# Nanobody edits against an iron-sulfur cluster biosynthesis family protein from Bacillaceae

Target: MNIYITESAETELLSRRPELTSNLLLIKFDIDGCGCVVSGVSKLIEVKEISEGEELLLCNSKCLKVAVQTQYKWAYDNTIIIEYSTTAKMFQLKSPNEMLNPRMMFVPLV

Starting nanobody (numbered sequentially): DVQLQASGGGSVQAGGSLRLSCVASQNLSDSITMGWYRQVPGSQRERVALIRDEHVIIAGSVEGRFTISRDNAKNSIYLQMNNLKPEDSAVYYCRAWDDDDYWGQGTQVTVSS

In silico complex, binder last:
Amino acid sequence: MNIYITESAETELLSRRPELTSNLLLIKFDIDGCGCVVSGVSKLIEVKEISEGEELLLCNSKCLKVAVQTQYKWAYDNTIIIEYSTTAKMFQLKSPNEMLNPRMMFVPLV
Amino acid sequence: DVQLQASGGGSVQAGGSLRLSCVASQNLSDSITMGWYRQVPGSQRERVALIRDEHVIIAGSVEGRFTISRDNAKNSIYLQMNNLKPEDSAVYYCRAWDDDDYWGQGTQVTVSS
Repeated sequence: MNIYITESAETELLSRRPELTSNLLLIKFDIDGCGCVVSGVSKLIEVKEISEGEELLLCNSKCLKVAVQTQYKWAYDNTIIIEYSTTAKMFQLKSPNEMLNPRMMFVPLV
Repeated sequence: DVQLQASGGGSVQAGGSLRLSCVASQNLSDSITMGWYRQVPGSQRERVALIRDEHVIIAGSVEGRFTISRDNAKNSIYLQMNNLKPEDSAVYYCRAWDDDDYWGQGTQVTVSS
């Protein structure tokens, strides 16, 4: 499983958080639901290190590292894409042919 | 070779309900991922809901209004769509995948205000 970060997304992320050269990004599902139902709202979260149950993806960026939750890998295609839409002013999570989250929030470290 | 047939689309007024069905041509394991996607002409296909085993992921835009379910006896998944809005108008596709990737031909949903 690999991830591609577009030039617009990399530029926007590093502009907001230069610390991402030393920190990591985690694509995380919001798990506010009860039982076996998980909100499909994925967030892009800045973290200092990955935890148990999280794994790094093969990434095209030399500067950024991206991880996912291992238990939810089944919800992704083999290739996923982080895009930044300058029109919508939003990050987007895609696969090559599908939109996965048109409005993906970036959550920096406090 | 697995074939998927989506049905149940139609025209409905805003606030209405529809139930989509997707039937697989052969028995599928609970461990295969199945789901619903939708596409408006000129836009990229959007993920709506996924199901694998007993786990469900639902898109934020339809959470609380749409429900995905599976009936293994009928080799089918369903999308119950309640409180429909004009922005839900699209062609809805079902998908099943593991090592291979299978798509249905789609069913049109049209919601008028």

Every structure here, and every gain, loss or tie, is computed rather than measured.

## Step 1

Problem: What do p.Val56Tyr and p.Ile58Leu do in the binder's CDR2?

Solution: Predicted affinity decreases. The parent's Val56 and Ile58 form backbone hydrogen bonds with target Cys36, Val38 and Gly40, but the variant cannot be placed reliably. Both old residues are beta-branched, which may support this strand-like pairing.

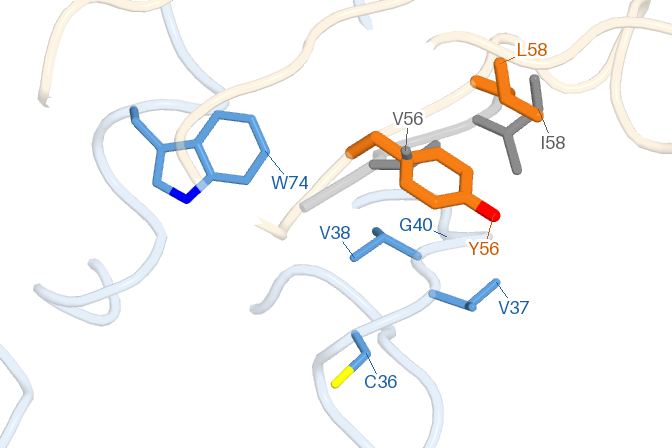
Edits p.Val56Tyr and p.Ile58Leu near target Cys36, Val38 and Gly40, with old side chains gray, new ones orange and target residues blue. The close-ups each come from a single predicted structure, whose polar contacts are dashed; the text counts only contacts that most of the models share.

## Step 2

Problem: How do p.Thr33Asp (CDR1), p.Ala59Gln (CDR2) and p.Arg95Phe (CDR3) fare?

Solution: Computed binding goes down sharply, leaving the pose uncertain. Binder Thr33 lay against target Trp74, and binder Arg95 formed a salt bridge with target Asp77. Charge beside the aromatic ring or loss of the bridge could be responsible.

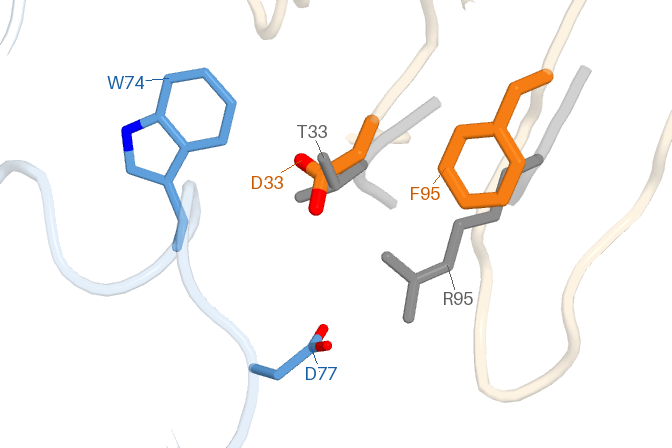
Edits p.Thr33Asp and p.Arg95Phe with target Trp74 and Asp77.

## Step 3

Problem: What follows from p.Leu50Met, p.Arg52Leu and p.Glu54Met in CDR2?

Solution: The set is computed to be unfavorable. Binder Leu50 and Arg52 both met target Trp74, with Leu50 also reaching target Ala75. No dependable pose emerges, suggesting that hydrophobicity alone is insufficient here.

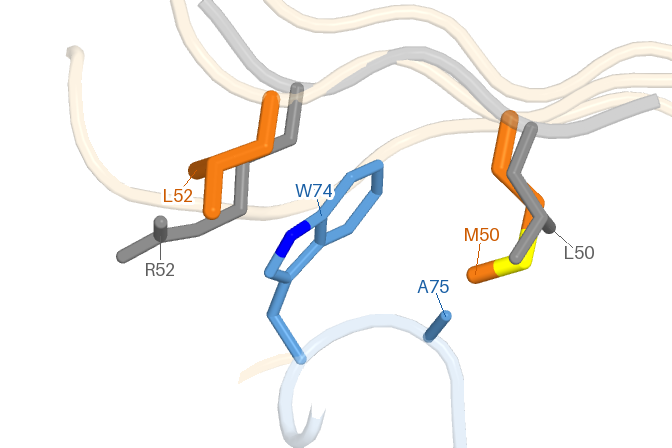
Edits p.Leu50Met and p.Arg52Leu with target Trp74 and Ala75.

## Step 4

Problem: What about p.Arg52Trp, p.Glu54Thr and p.Ile58Tyr?

Solution: They are predicted to destabilize the complex greatly, and its arrangement is unresolved. Large rings might crowd target Trp74 or disturb the backbone pairing at binder position 58. Binder Glu54 only grazed target Cys36.

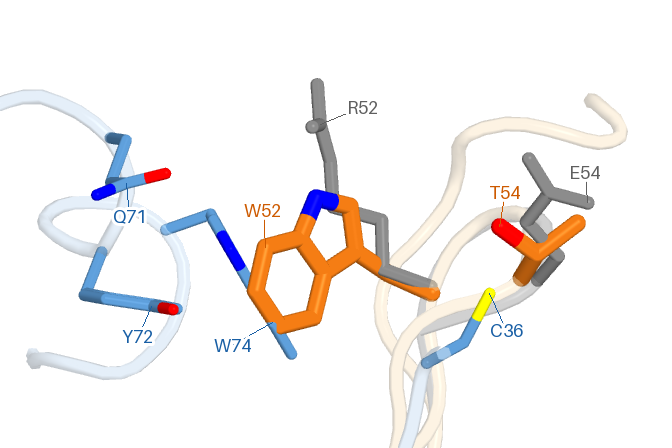
Edits p.Arg52Trp and p.Glu54Thr, overlaid on the parent's pose, near target Cys36 and Trp74.

## Step 5

Problem: How does the parent respond to p.Thr33Leu and p.Val56Glu?

Solution: Predicted affinity decreases steeply, with no trustworthy pose. Binder Val56 rested against target Val37, a nonpolar neighbor that may suit glutamate poorly. Leucine might also be too long beside target Trp74.

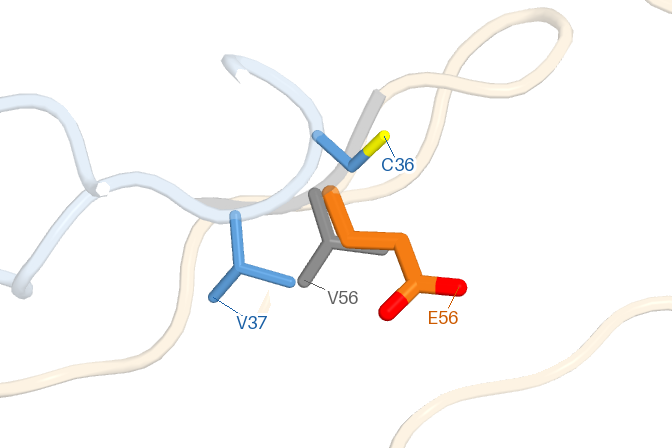
Edit p.Val56Glu with target Cys36 and Val37.

## Step 6

Problem: What is the effect of p.Thr33Val with p.Arg52His?

Solution: Predicted affinity increases greatly, and this design becomes the parent. Both binder positions contact target Trp74 before and after, so the gain may lie in fit. Valine replaces threonine's hydroxyl with a methyl, while histidine offers a compact ring. Neither edit is tested alone.

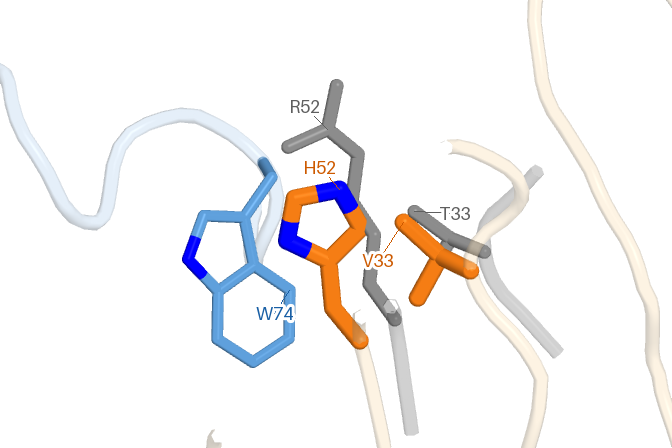
Edits p.Thr33Val and p.Arg52His with target Trp74.

## Step 7

Problem: How do p.Val56Ile and the CDR3 edit p.Trp97Arg fare?

Solution: Computed binding goes down. Binder Ile56 adds contact with target Val37. Where binder Trp97 only brushed target Trp74, arginine hydrogen-bonds to the Trp74 and Tyr76 backbone and forms a salt bridge with Asp77. Binder Arg95 gains a bridge to target Glu98, but framework Gln44 and Arg45 lose contact with target Met99 and Glu98, respectively. These mixed changes do not clearly explain the decline.

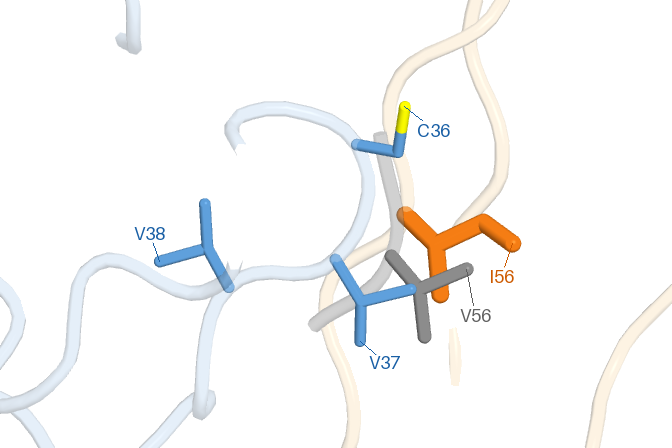
Edit p.Val56Ile with target Cys36, Val37 and Val38.

## Step 8

Problem: What if p.Val56Ile comes with p.Asp101Val in CDR3?

Solution: Predicted affinity is essentially unchanged, and the parent stays. Binder position 56 trades its backbone bond to target Val38 for contact with Val37. Binder position 101 has no persistent target contact either way.

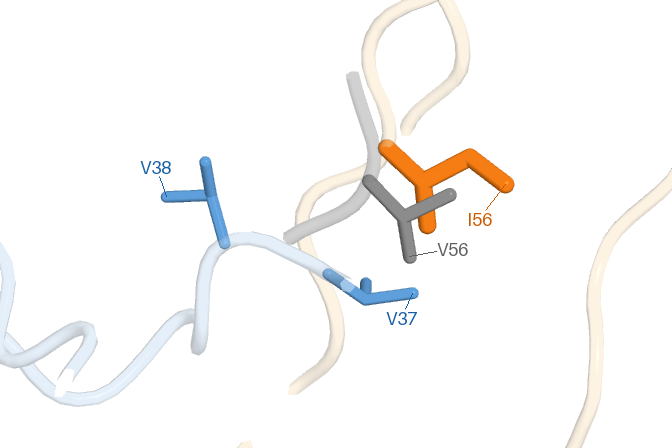
Edit p.Val56Ile with target Val37 and Val38.

## Step 9

Problem: What do p.Asp53Tyr, p.His55Glu and p.Val56Ile do in CDR2?

Solution: They are predicted to stabilize the complex and are carried forward. Binder Glu55 keeps histidine's contact with target Trp74 and adds hydrogen bonds to Gln71 and Trp74. Its carboxylate, a good acceptor, plausibly contributes, though the edit is not isolated. Binder Ile56 retains the backbone bond to target Val38, and position 53 still makes no lasting contact.

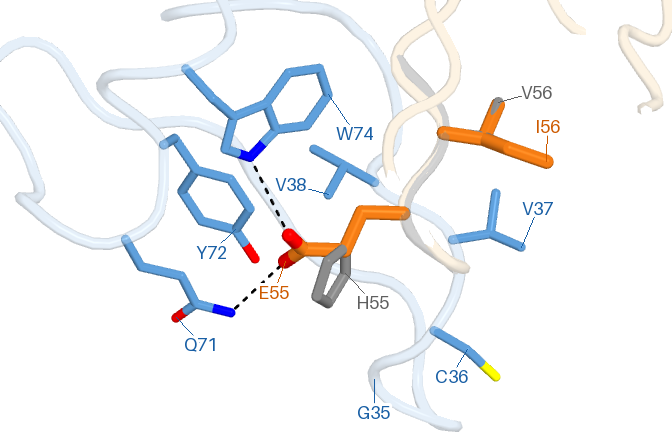
Edits p.His55Glu and p.Val56Ile with target Val38, Gln71 and Trp74.

## Step 10

Problem: What results from p.Leu50Gln, p.Ala59Val and p.Arg95Leu?

Solution: The combination is computed to be highly unfavorable, and its placement is doubtful. Glutamine brings polarity to a nonpolar contact with target Trp74 and Ala75, while leucine cannot pair with target Asp77. Binder Ala59 hardly reached target Gly40.

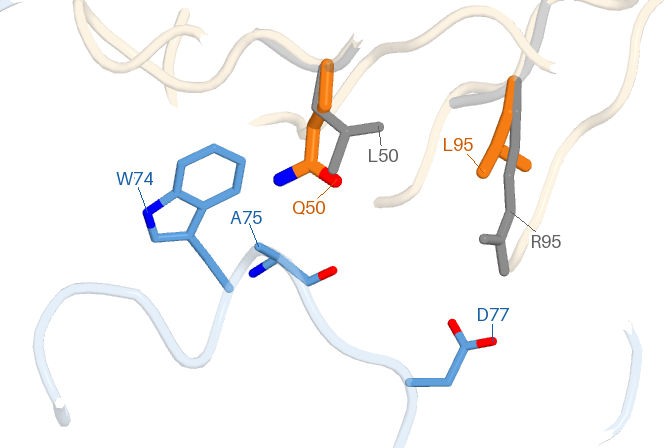
Edits p.Leu50Gln and p.Arg95Leu, overlaid on the parent's pose, with target Trp74, Ala75 and Asp77.

## Step 11

Problem: How do p.Val33Phe, p.Ile56Val and p.Ile58Ser compare with the parent?

Solution: Computed binding goes down a long way, without a reliable pose. Valine served at binder position 56 earlier, so likelier causes are phenylalanine crowding target Trp74 or serine loosening the backbone pairing with target Gly40.

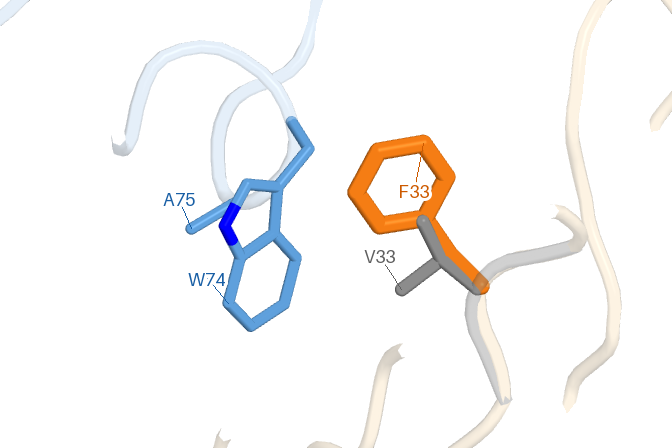
Edit p.Val33Phe, overlaid on the parent's pose, with target Trp74 and Ala75.

## Step 12

Problem: What happens with p.His52Arg and p.Ile57Arg in CDR2?

Solution: A large decrease in affinity is predicted, and the pose is uncertain. Binder Ile57 nestled among target Phe29, Val38 and Trp74, where burying a charge is probably costly. Reversing an edit from step 6 may add to the loss.

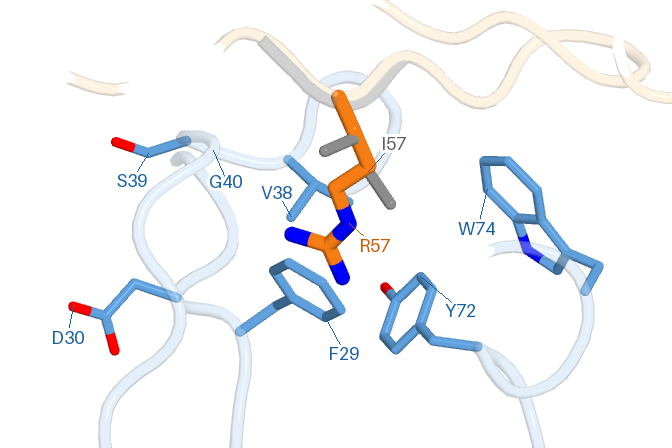
Edit p.Ile57Arg, overlaid on the parent's pose, with target Phe29, Val38 and Trp74.

## Step 13

Problem: What comes of p.Leu50Phe, p.Glu55Gln and p.Ile58Val?

Solution: These are predicted to destabilize the complex severely, leaving no credible placement. Phenylalanine may be too bulky beside target Trp74 and Ala75, and neutral glutamine may weaken the hydrogen bonds to target Gln71 and Trp74. Valine's share is unclear.

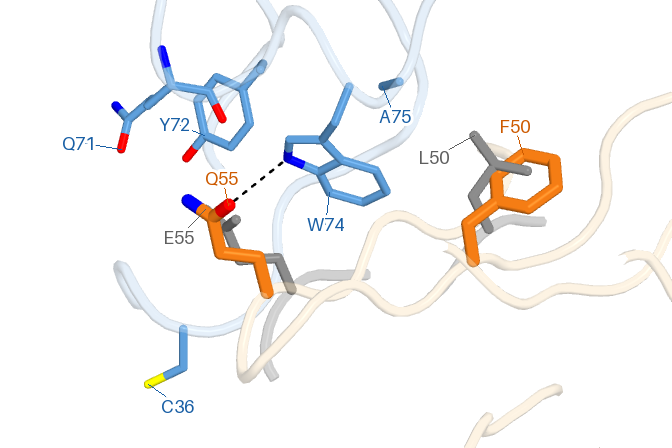
Edits p.Glu55Gln and p.Leu50Phe with target Gln71, Trp74 and Ala75.

## Step 14

Problem: What if p.Leu50Phe accompanies p.Ile57Val and p.Arg95Ser?

Solution: Computed binding goes down markedly, and no pose is convincing. Besides the possible crowding at binder position 50, valine may underfill the space by target Phe29, and serine cannot form the salt bridge with target Asp77.

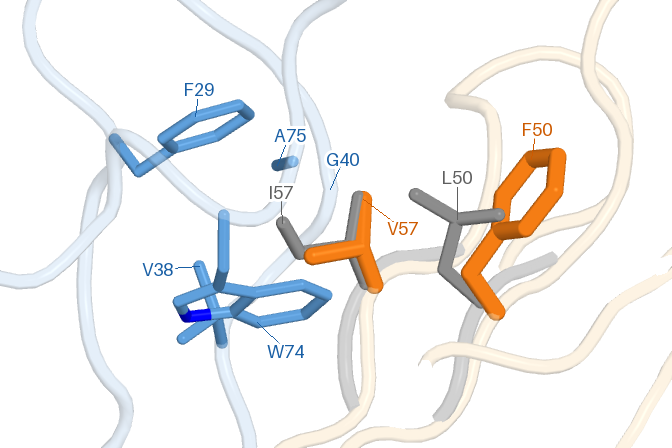
Edits p.Ile57Val and p.Leu50Phe, overlaid on the parent's pose, with target Phe29, Val38 and Trp74.

## Step 15

Problem: How do p.Val33Leu, p.Leu50Met and p.His52Arg fare?

Solution: Predicted affinity decreases greatly. Binder positions 33 and 52 still meet target Trp74, but Met50 loses leucine's hold on Trp74 and Ala75. Binder Ile57 now reaches target Ala75, while binder Glu55 loses its bond to target Gln71. The fit around the tryptophan appears disturbed.

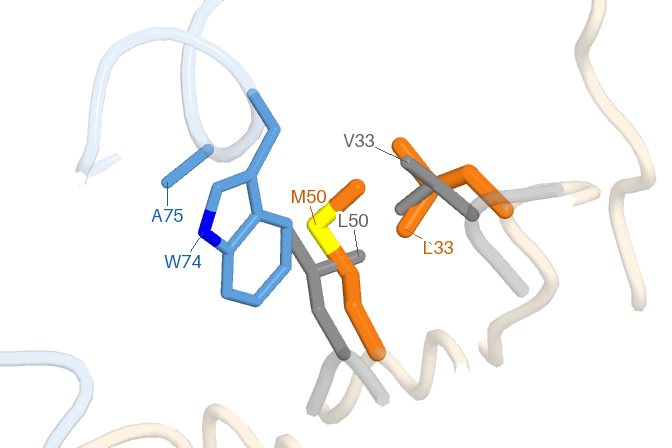
Edits p.Leu50Met and p.Val33Leu with target Trp74 and Ala75.

## Step 16

Problem: What do p.Trp97Arg, p.Asp98Arg and p.Asp101Val do in CDR3?

Solution: They are computed to be favorable and enter the parent. Binder Arg97 turns a glancing contact into a salt bridge with target Asp77 and hydrogen bonds to the Trp74 and Tyr76 backbone, although binder Gln44 loses target Met99. Arg97 made the same bonds in step 7, so any benefit seems to depend on context. Binder positions 98 and 101 make no stable contact, but removing their acids might ease repulsion from target Asp77 and Glu98.

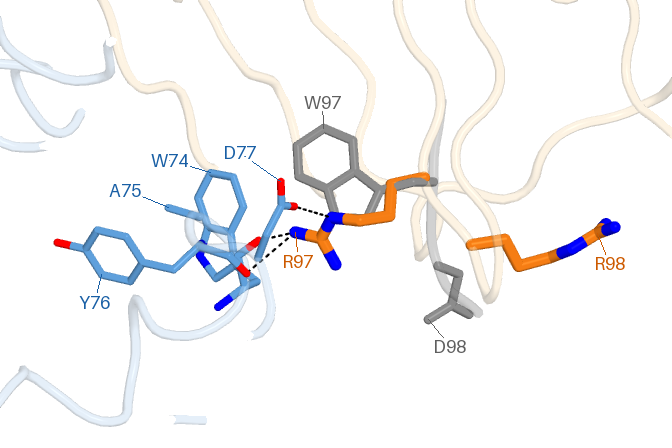
Edits p.Trp97Arg and p.Asp98Arg with target Trp74, Tyr76 and Asp77.

## Step 17

Problem: What follows from p.Leu50Tyr, p.Ile56Val and p.Arg95Ile?

Solution: Computed binding goes down heavily, and the pose is unresolved. Tyrosine may crowd target Trp74, valine offers less surface to target Val37, and isoleucine cannot bridge to target Asp77.

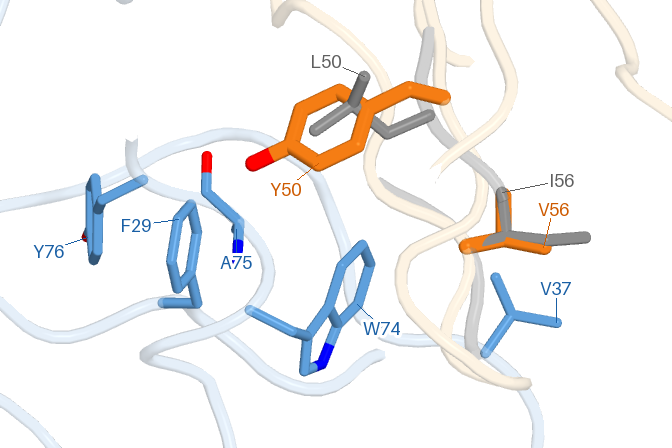
Edits p.Leu50Tyr and p.Ile56Val, overlaid on the parent's pose, with target Val37, Trp74 and Ala75.

## What the predictions favor

The best design combines steps 6, 9 and 16, and its predicted affinity is far above the start's.

Final nanobody: DVQLQASGGGSVQAGGSLRLSCVASQNLSDSIVMGWYRQVPGSQRERVALIHYEEIIIAGSVEGRFTISRDNAKNSIYLQMNNLKPEDSAVYYCRARRDDVYWGQGTQVTVSS

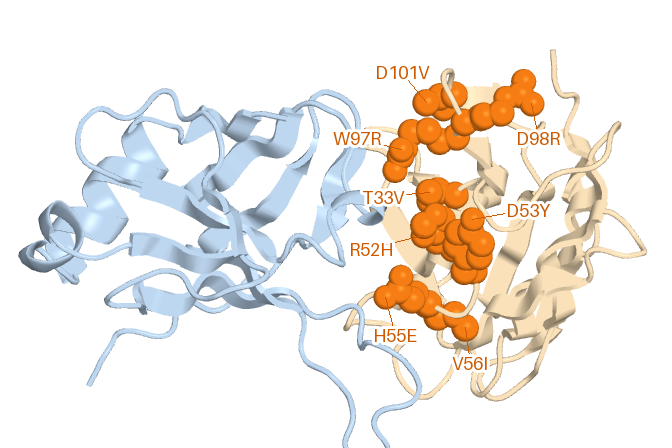
The final complex, with the target pale blue, the binder pale orange and side chains that differ from the start as orange spheres.

Edits came in groups, so individual preferences are inferences. The predictions favor surrounding helical target Trp74 with closely fitting binder side chains: Val33, Leu50, a compact His52, and hydrophobic Ile57, which also meets target Phe29 and Val38. Beside them, binder Glu55 accepts hydrogen bonds from target Gln71 and Trp74.

Beta-branched binder residues at 56 and 58 suit backbone pairing with target Val38 and Gly40. Target Asp77 favors positive charge from binder Arg95 and, in the right context, Arg97. The unedited framework residues 44 to 47 hold the target's 97 to 100 stretch.

The predictions argue against replacing binder Leu50, Ile57, Ile58 or Arg95, adding bulk at binder position 33, and putting charge at binder positions 33, 56 or 57.